The target is an OmpR/PhoB-type domain-containing protein from an Acidobacteriota bacterium, possibly just one domain of it. The site spans helices and loops, mixing aromatic side chains with charged and polar ones.

Target sequence: MLARIRAALRRSPSSAVSSLRTFASPDLEIDFETRKVRAGTKNVRLTPKEFELLRYLVSQPGKPVPHRELLQAVWGPDYGDQTDYLRVFITHLRKKIEPNPAKPQYILTDPWVGYRFAGSTG

The binder is a nanobody (VHH), starting from this sequence: QVQLVESGGGLVQAGGSLRLSCAASGILSSDSIMAWYRQDPGKQRALVARITAGGRTKYDDSVKGRFTISRDNAKNTVHLQMNSLKPEDTAVYYCNAVDIEENEFYWGQGTQVTVSS

Modelled complex:
Amino acid sequence: MLARIRAALRRSPSSAVSSLRTFASPDLEIDFETRKVRAGTKNVRLTPKEFELLRYLVSQPGKPVPHRELLQAVWGPDYGDQTDYLRVFITHLRKKIEPNPAKPQYILTDPWVGYRFAGSTG
Amino acid sequence: QVQLVESGGGLVQAGGSLRLSCAASGILSSDSIMAWYRQDPGKQRALVARITAGGRTKYDDSVKGRFTISRDNAKNTVHLQMNSLKPEDTAVYYCNAVDIEENEFYWGQGTQVTVSS
């Protein structure tokens, strides 16, 4: 616990820390402090674990996050092989935040690796 | 919060059978999944079998045809009928429940299964 907190606090660019307060695009808005999420015109309610999945992915924009890393980040160090469940949870998250869950534009699958947040339109 | 309590483990001769049982206390969502995992020394827990609320099952290849998972939704119990046991089936077996709606995992304390040759 303490070492993970210190590692997070050692993340260096202050611009990277400030970018974790919000995410905004035309059809997805996330306030990480208040845990409010808006998809299109709707306020959406995420479960605590769905929110943590989204937060972790957004914190590493454009970077493929392996299944094991994501499972461990959200559920703890004893997880890693529950990729079938992770797939279901990501599907539920997509249904809540993607304009078209069948053709996701924010949470992308990297086959054989994991998932990636593609939130910047550049 | 859900608590899982396993029973039915023990010592059995190769070729024999055991029936593991697990009771969930507390409330699981209607789309919960129940499962049995095993843990060998020095390894992570591995899926043995799982069953959905609707009765759909999945088995590890090493136990297909020998083990049968079943559940009683009214009693919130899951069972593992273990037939044709082999010494390689020796492990600690853990009951697992997954609340799909809440994205939560629950685990029992484990029950030892030992198969003597």

Numbering is sequential along each chain, rather than by an antibody scheme. All structures and changes in binding here come from computation, not measurement. Each candidate makes substitutions in the incumbent, the best design so far, and is compared with it.

Q: In the binder's CDR3, Phe105 rests against target Trp75, Tyr79, Gln82, Tyr85 and Phe89. What does Phe105 to Leu do?

A: It brings a large predicted loss, and no reliable pose emerges. In this setting, leucine may fill the aromatic patch less well than the ring does.

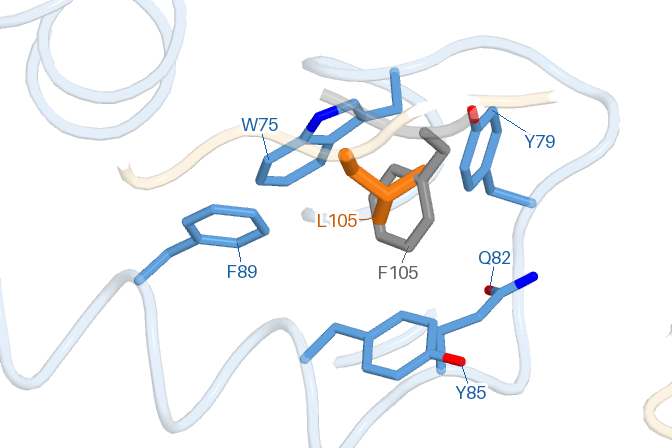
Phe105 to Leu, with the old side chain gray, the new one orange, and target Trp75, Tyr79, Gln82, Tyr85 and Phe89 blue. Dashes in these pictures mark polar contacts in a single prediction; the description keeps to bonds found in a majority of the models.

Q: Ile100, also in CDR3, touches target Tyr85. How does Ile100 to Met fare?

A: The candidate is expected to be a much weaker binder and cannot be placed with confidence. Both residues are hydrophobic, so methionine's length or flexibility may be at fault.

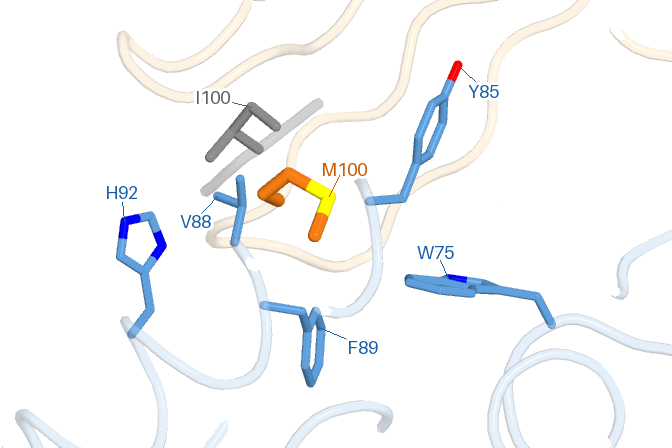
Ile100 to Met, near target Tyr85, Val88, Phe89 and His92.

Q: CDR3's Asn103 hydrogen-bonds to target Thr47, lies against Lys49, Glu50 and Phe89, and has a backbone hydrogen bond with Trp75. What follows from Asn103 to Glu?

A: A large predicted loss follows, leaving the pose uncertain. A longer, negatively charged side chain may sit badly beside target Glu50.

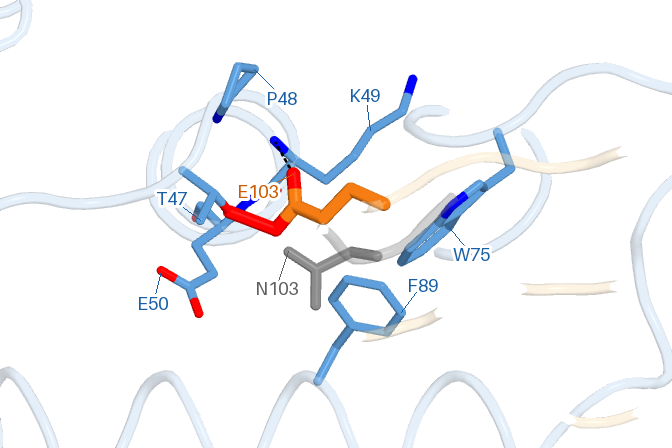
Asn103 to Glu, with target Thr47, Lys49, Glu50, Trp75 and Phe89.

Q: Lys58 in CDR2 has no stable target contact, while CDR3's Val98 and Ile100 meet target Tyr85. What about Lys58 to Arg, Val98 to Thr and Ile100 to Val together?

A: This is expected to be a much weaker binder, with no dependable pose. Reduced hydrophobic cover for target Tyr85 is plausible, but no single substitution can be blamed.

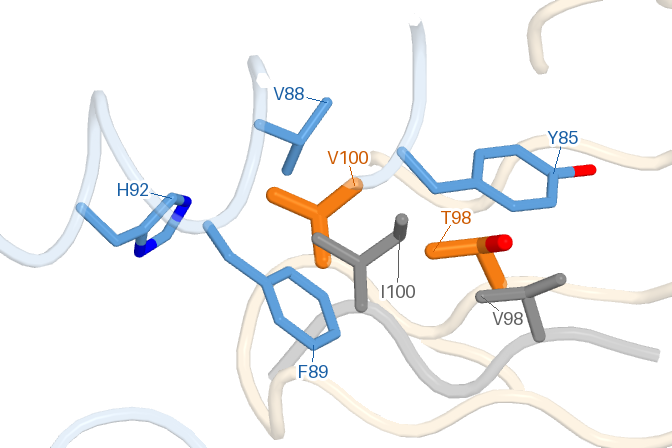
Ile100 to Val and Val98 to Thr, beside target Tyr85, Val88, Phe89 and His92.

Q: What happens with Asn103 to Ala, at the position touching target Thr47, Lys49, Glu50, Trp75 and Phe89?

A: A predicted gain makes this the incumbent. Alanine keeps the backbone bond with target Trp75 and the contact with Phe89. Binder Val98 now reaches Phe89 too, and binder Glu102 gains a backbone hydrogen bond with target Thr47. A small side chain probably lets the loop settle better.

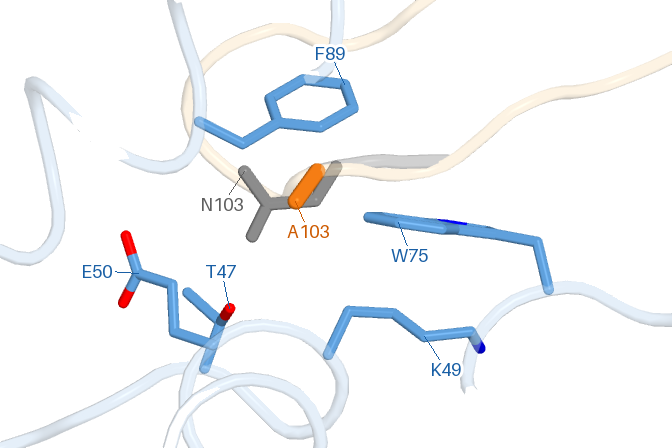
Asn103 to Ala, among target Thr47, Lys49, Glu50, Trp75 and Phe89.

Q: CDR2's Arg50 forms a salt bridge with target Asp84, Val98 touches target Tyr85 and Phe89, and Ala103 meets target Trp75 and Phe89. How do Arg50 to Phe, Val98 to Leu and Ala103 to Met fare?

A: Together they give a large predicted loss. Phe50 trades the bridge for target Tyr85, Leu98 keeps valine's partners, and Met103 adds target Lys49, Glu50 and Leu53. Binder Ile100 shifts from target Tyr85 to His92, and binder Phe105 leaves target Gln82, suggesting that added bulk displaces the loop.

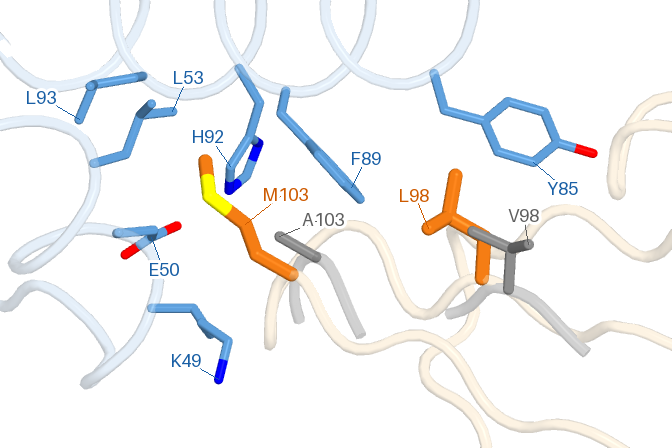
Ala103 to Met and Val98 to Leu, with target Lys49, Glu50, Leu53, Tyr85 and Phe89.

Q: Within CDR3, Val98 contacts target Tyr85 and Phe89, Glu101 grazes target Thr47 and Glu50, and Phe105 occupies the aromatic patch. What comes of Val98 to Ala, Glu101 to Gln and Phe105 to Leu?

A: The candidate is expected to be a stronger binder, and all three carry forward. Ala98 retains target Tyr85, Gln101 remains peripheral, and Leu105 holds the aromatic patch without target Gln82. Framework Tyr37 picks up Gln82, and framework Arg45 forms a salt bridge with target Asp78. Binder Ile100 and Glu104 lose packing against target Tyr85 and Lys49, respectively. Since Leu105 alone is unfavorable in the starting design, its value apparently depends on its neighbors.

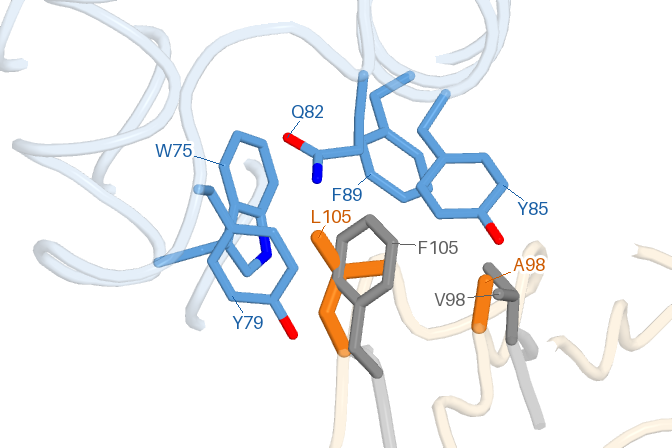
Phe105 to Leu and Val98 to Ala, against target Trp75, Tyr79, Gln82, Tyr85 and Phe89.

Q: Asn96, at the base of CDR3, hydrogen-bonds to target Tyr79 and Tyr85. What is the effect of Asn96 to Met?

A: The result is a predicted loss. Methionine leans on Tyr85, and binder Leu105 gains a backbone bond with Tyr79, but these probably do not replace the amide's hydrogen bonds.

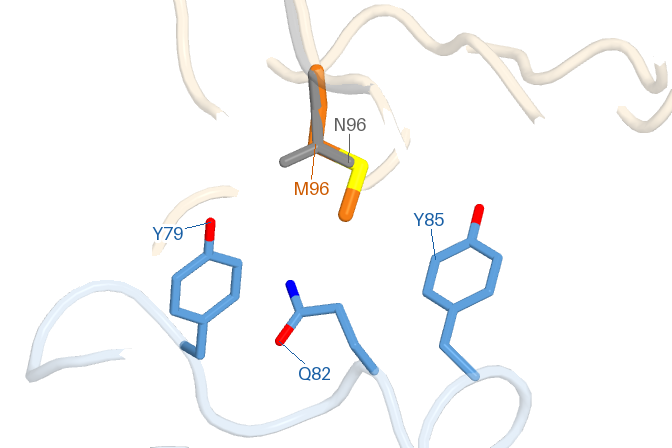
Asn96 to Met, near target Tyr79, Gln82 and Tyr85.

Q: Ala35 in CDR1 only brushes target Tyr85. How does Ala35 to Lys compare?

A: It is expected to be a much weaker binder, and its placement is unresolved. There may be no room here for a long, charged side chain.

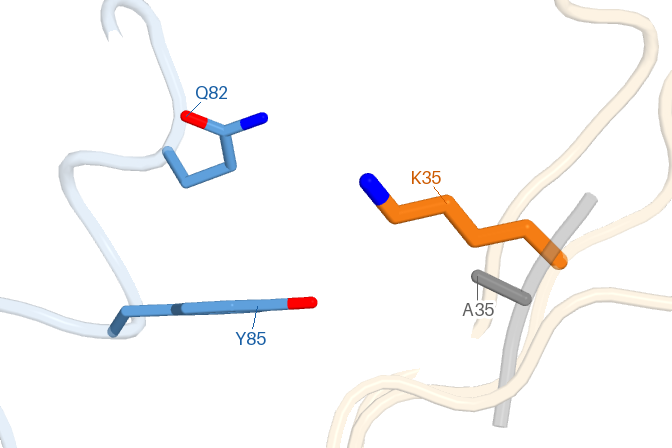
Ala35 to Lys, beside target Gln82 and Tyr85.

Q: Ala103 touches target Phe89 and has a backbone bond with Trp75. What does Ala103 to Phe bring?

A: It brings a predicted loss, although the ring adds contacts with target Lys49, Glu50, His92 and Leu93. Binder Arg45 loses its packing against target Asp78, so accommodating the ring may shift the nanobody.

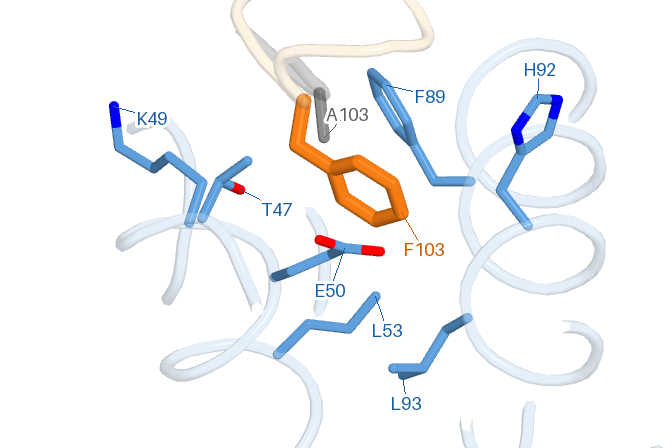
Ala103 to Phe, with target Lys49, Glu50, Phe89, His92 and Leu93.

Q: CDR3's Glu104 makes a salt bridge with target Lys49. What about Glu104 to Tyr?

A: This candidate is expected to be a weaker binder. Tyrosine lies against Lys49 without pairing charges, and binder Tyr37 gains a hydrogen bond to target Gln82. Either the added bulk or the missing negative charge could be responsible.

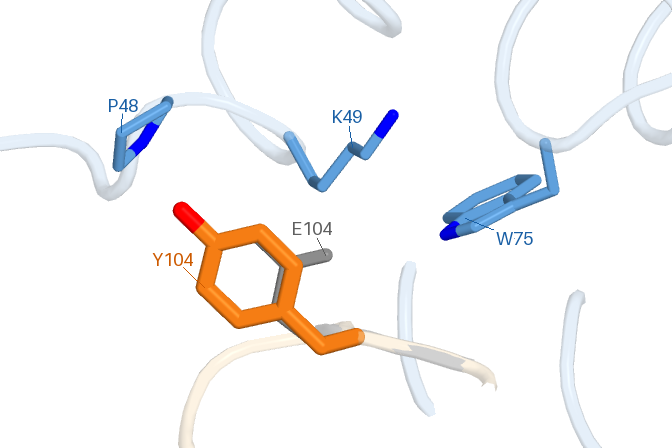
Glu104 to Tyr, near target Pro48, Lys49 and Trp75.

Q: How does Ala103 to Tyr fare, where alanine meets target Trp75 and Phe89?

A: The predicted loss is large. Tyrosine keeps those partners, reaches target Lys49 and His92, and hydrogen-bonds to target Glu50 and the backbone of Phe89 and Leu93. These contacts do not explain the outcome, though crowding might.

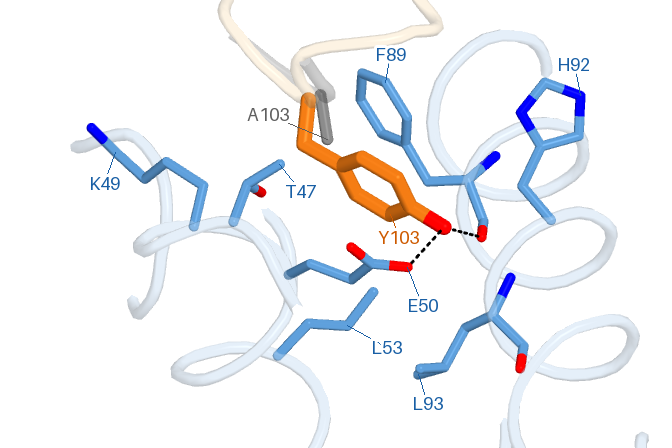
Ala103 to Tyr, among target Lys49, Glu50, Phe89, His92 and Leu93.

Q: What does Glu104 to Asp do, given glutamate's salt bridge with target Lys49?

A: Predicted binding is about unchanged, and the incumbent stays. Aspartate merely skims target Lys49 and Trp75, while binder Asn96 loses its bond to target Tyr85 and binder Ile100 leaves target Val88. The bridge itself seems dispensable.

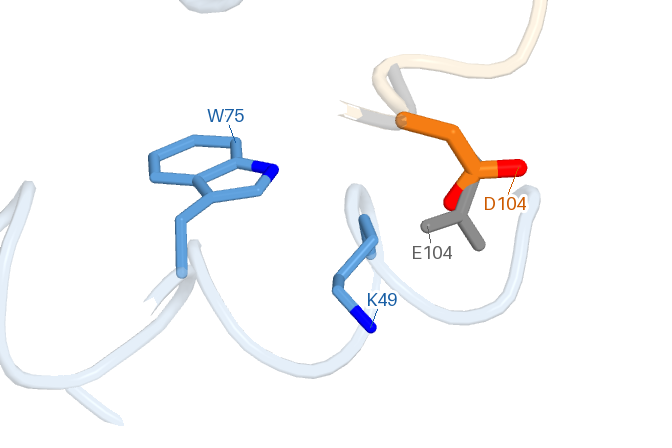
Glu104 to Asp, beside target Lys49 and Trp75.

Q: In CDR3, Ile100 contacts target Val88 and Phe89, Leu105 fills the aromatic patch, and Tyr106 grazes target Tyr79. What follows from Ile100 to Ser, Leu105 to Tyr and Tyr106 to Glu?

A: They produce a large predicted loss and no trustworthy pose. More polar side chains probably suit this hydrophobic surface poorly, though their effects cannot be separated.

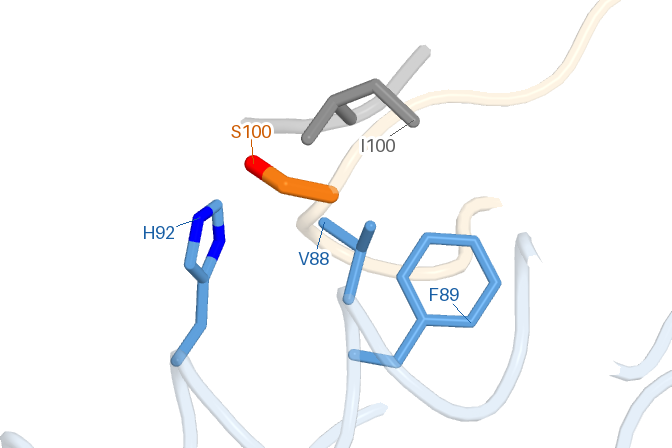
Ile100 to Ser, overlaid on the earlier design's pose, with target Val88, Phe89 and His92.

Q: Binder Arg50 pairs with target Asp84. What is the effect of Arg50 to Asp?

A: Little change in binding is predicted, so the incumbent remains. Asp50 has no lasting target contact, and binder Tyr37 gains a hydrogen bond to target Gln82. This salt bridge also appears to contribute little.

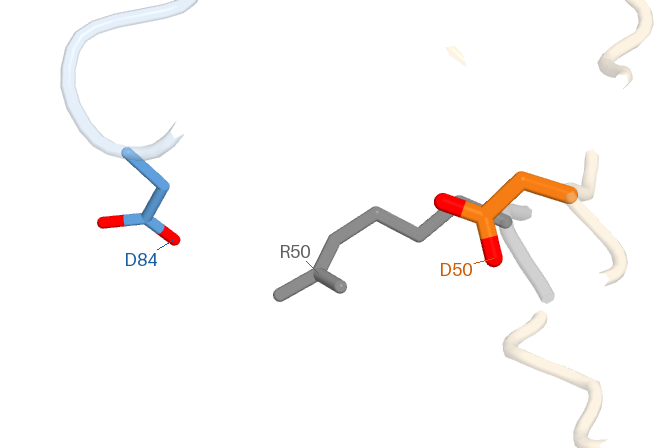
Arg50 to Asp, with target Asp84.

Q: Binder Ile100 rests on target Val88 and Phe89. How does Ile100 to Leu compare?

A: It gives a predicted gain and becomes the incumbent. Leucine sits against target Tyr85 and Phe89 and makes a backbone hydrogen bond with His92. Binder Tyr37 swaps packing for a hydrogen bond with target Gln82, while binder Asn96 loses its bond to Tyr85. Branching farther from the backbone may improve the fit.

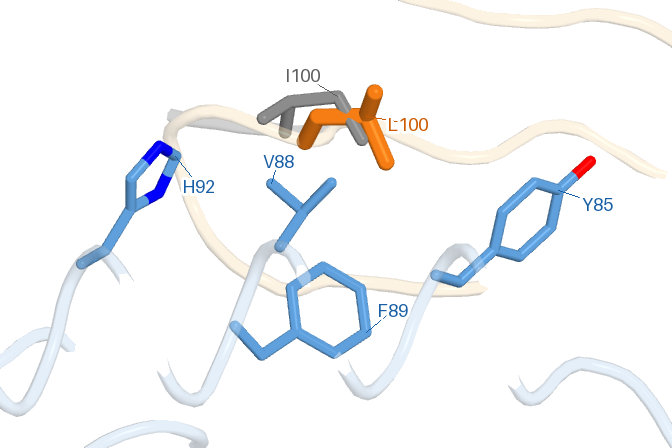
Ile100 to Leu, against target Tyr85, Val88, Phe89 and His92.

Q: Leu100 meets target Tyr85, Phe89 and His92, Ala103 meets target Trp75 and Phe89, and Leu105 covers the aromatic patch. What comes of Leu100 to Met, Ala103 to Met and Leu105 to Ile?

A: The combination is expected to be a much weaker binder, with no convincing pose. All three stay hydrophobic, which suggests that shape matters.

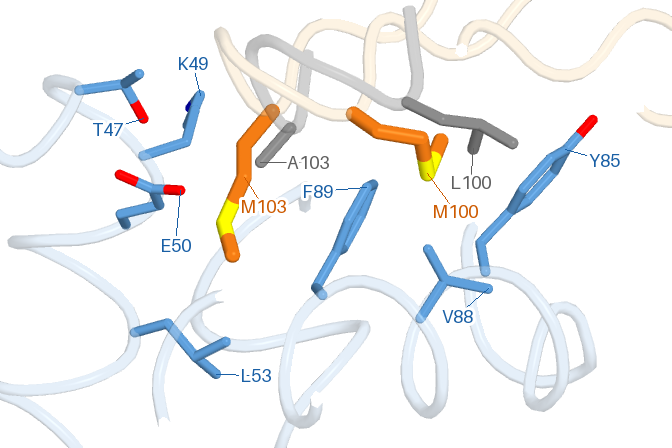
Ala103 to Met and Leu100 to Met, near target Lys49, Glu50, Tyr85, Val88 and Phe89.

Q: Arg50 pairs with target Asp84, Ala98 touches target Tyr85, and CDR3's Glu102 has a backbone bond with target Thr47. What about Arg50 to His, Ala98 to Val and Glu102 to Phe?

A: A large predicted loss results. His50 just brushes Tyr85, Val98 adds target Phe89, Phe102 keeps its bond while leaning on Thr47, and binder Leu100 reaches target Val88. However, binder Tyr37, Asn96 and Glu104 lose their polar links to target Gln82, Tyr79 and Lys49, respectively, perhaps because the enlarged loop sits differently.

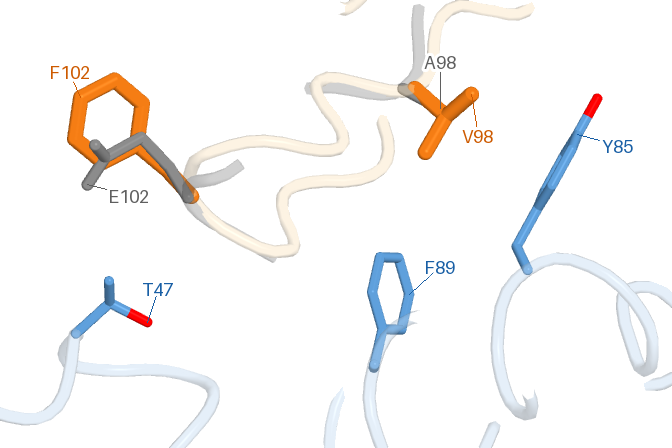
Glu102 to Phe and Ala98 to Val, with target Thr47, Tyr85 and Phe89.

The best design overall carries Val98 to Ala, Ile100 to Leu, Glu101 to Gln, Asn103 to Ala and Phe105 to Leu. It has a confidently modelled interface and is expected to be a much stronger binder than the starting design.

Final sequence: QVQLVESGGGLVQAGGSLRLSCAASGILSSDSIMAWYRQDPGKQRALVARITAGGRTKYDDSVKGRFTISRDNAKNTVHLQMNSLKPEDTAVYYCNAADLQEAELYWGQGTQVTVSS

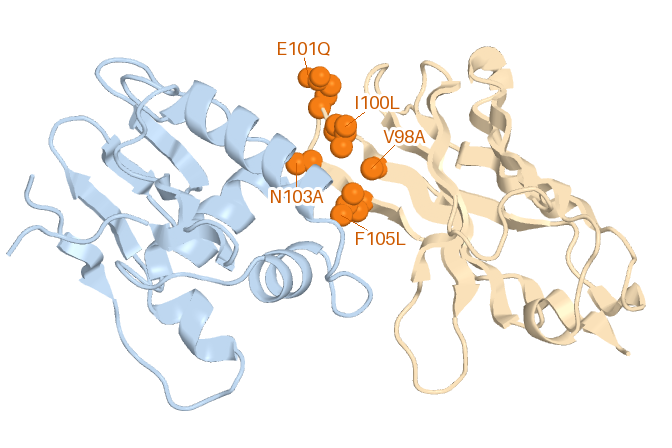
The whole final complex, with the target pale blue, the binder pale orange, and side chains that differ from the start as orange spheres.

The predictions favor a compact, hydrophobic CDR3 face against target Trp75, Tyr79, Tyr85 and Phe89. The clearest preferences are leucine at binder position 100 and alanine at 103, each supported by a single substitution. Ala98 and Leu105 are supported only as a package with Gln101.

Around that core, the predictions favor binder Asn96, which hydrogen-bonds to target Tyr79, and an acidic residue over tyrosine at 104. Binder Ile33 adds packing against target Tyr85, and framework Tyr37, Gln44, Arg45 and Trp107 engage target Gln82, Arg68, Asp78 and Tyr79, respectively, though their importance is untested. The salt bridges from binder positions 50 and 104 each appear optional.

The choices to avoid are bulk or negative charge at binder position 103, methionine at 96 or 100, and lysine at 35. On this surface, larger side chains can add contacts and still bring a predicted loss.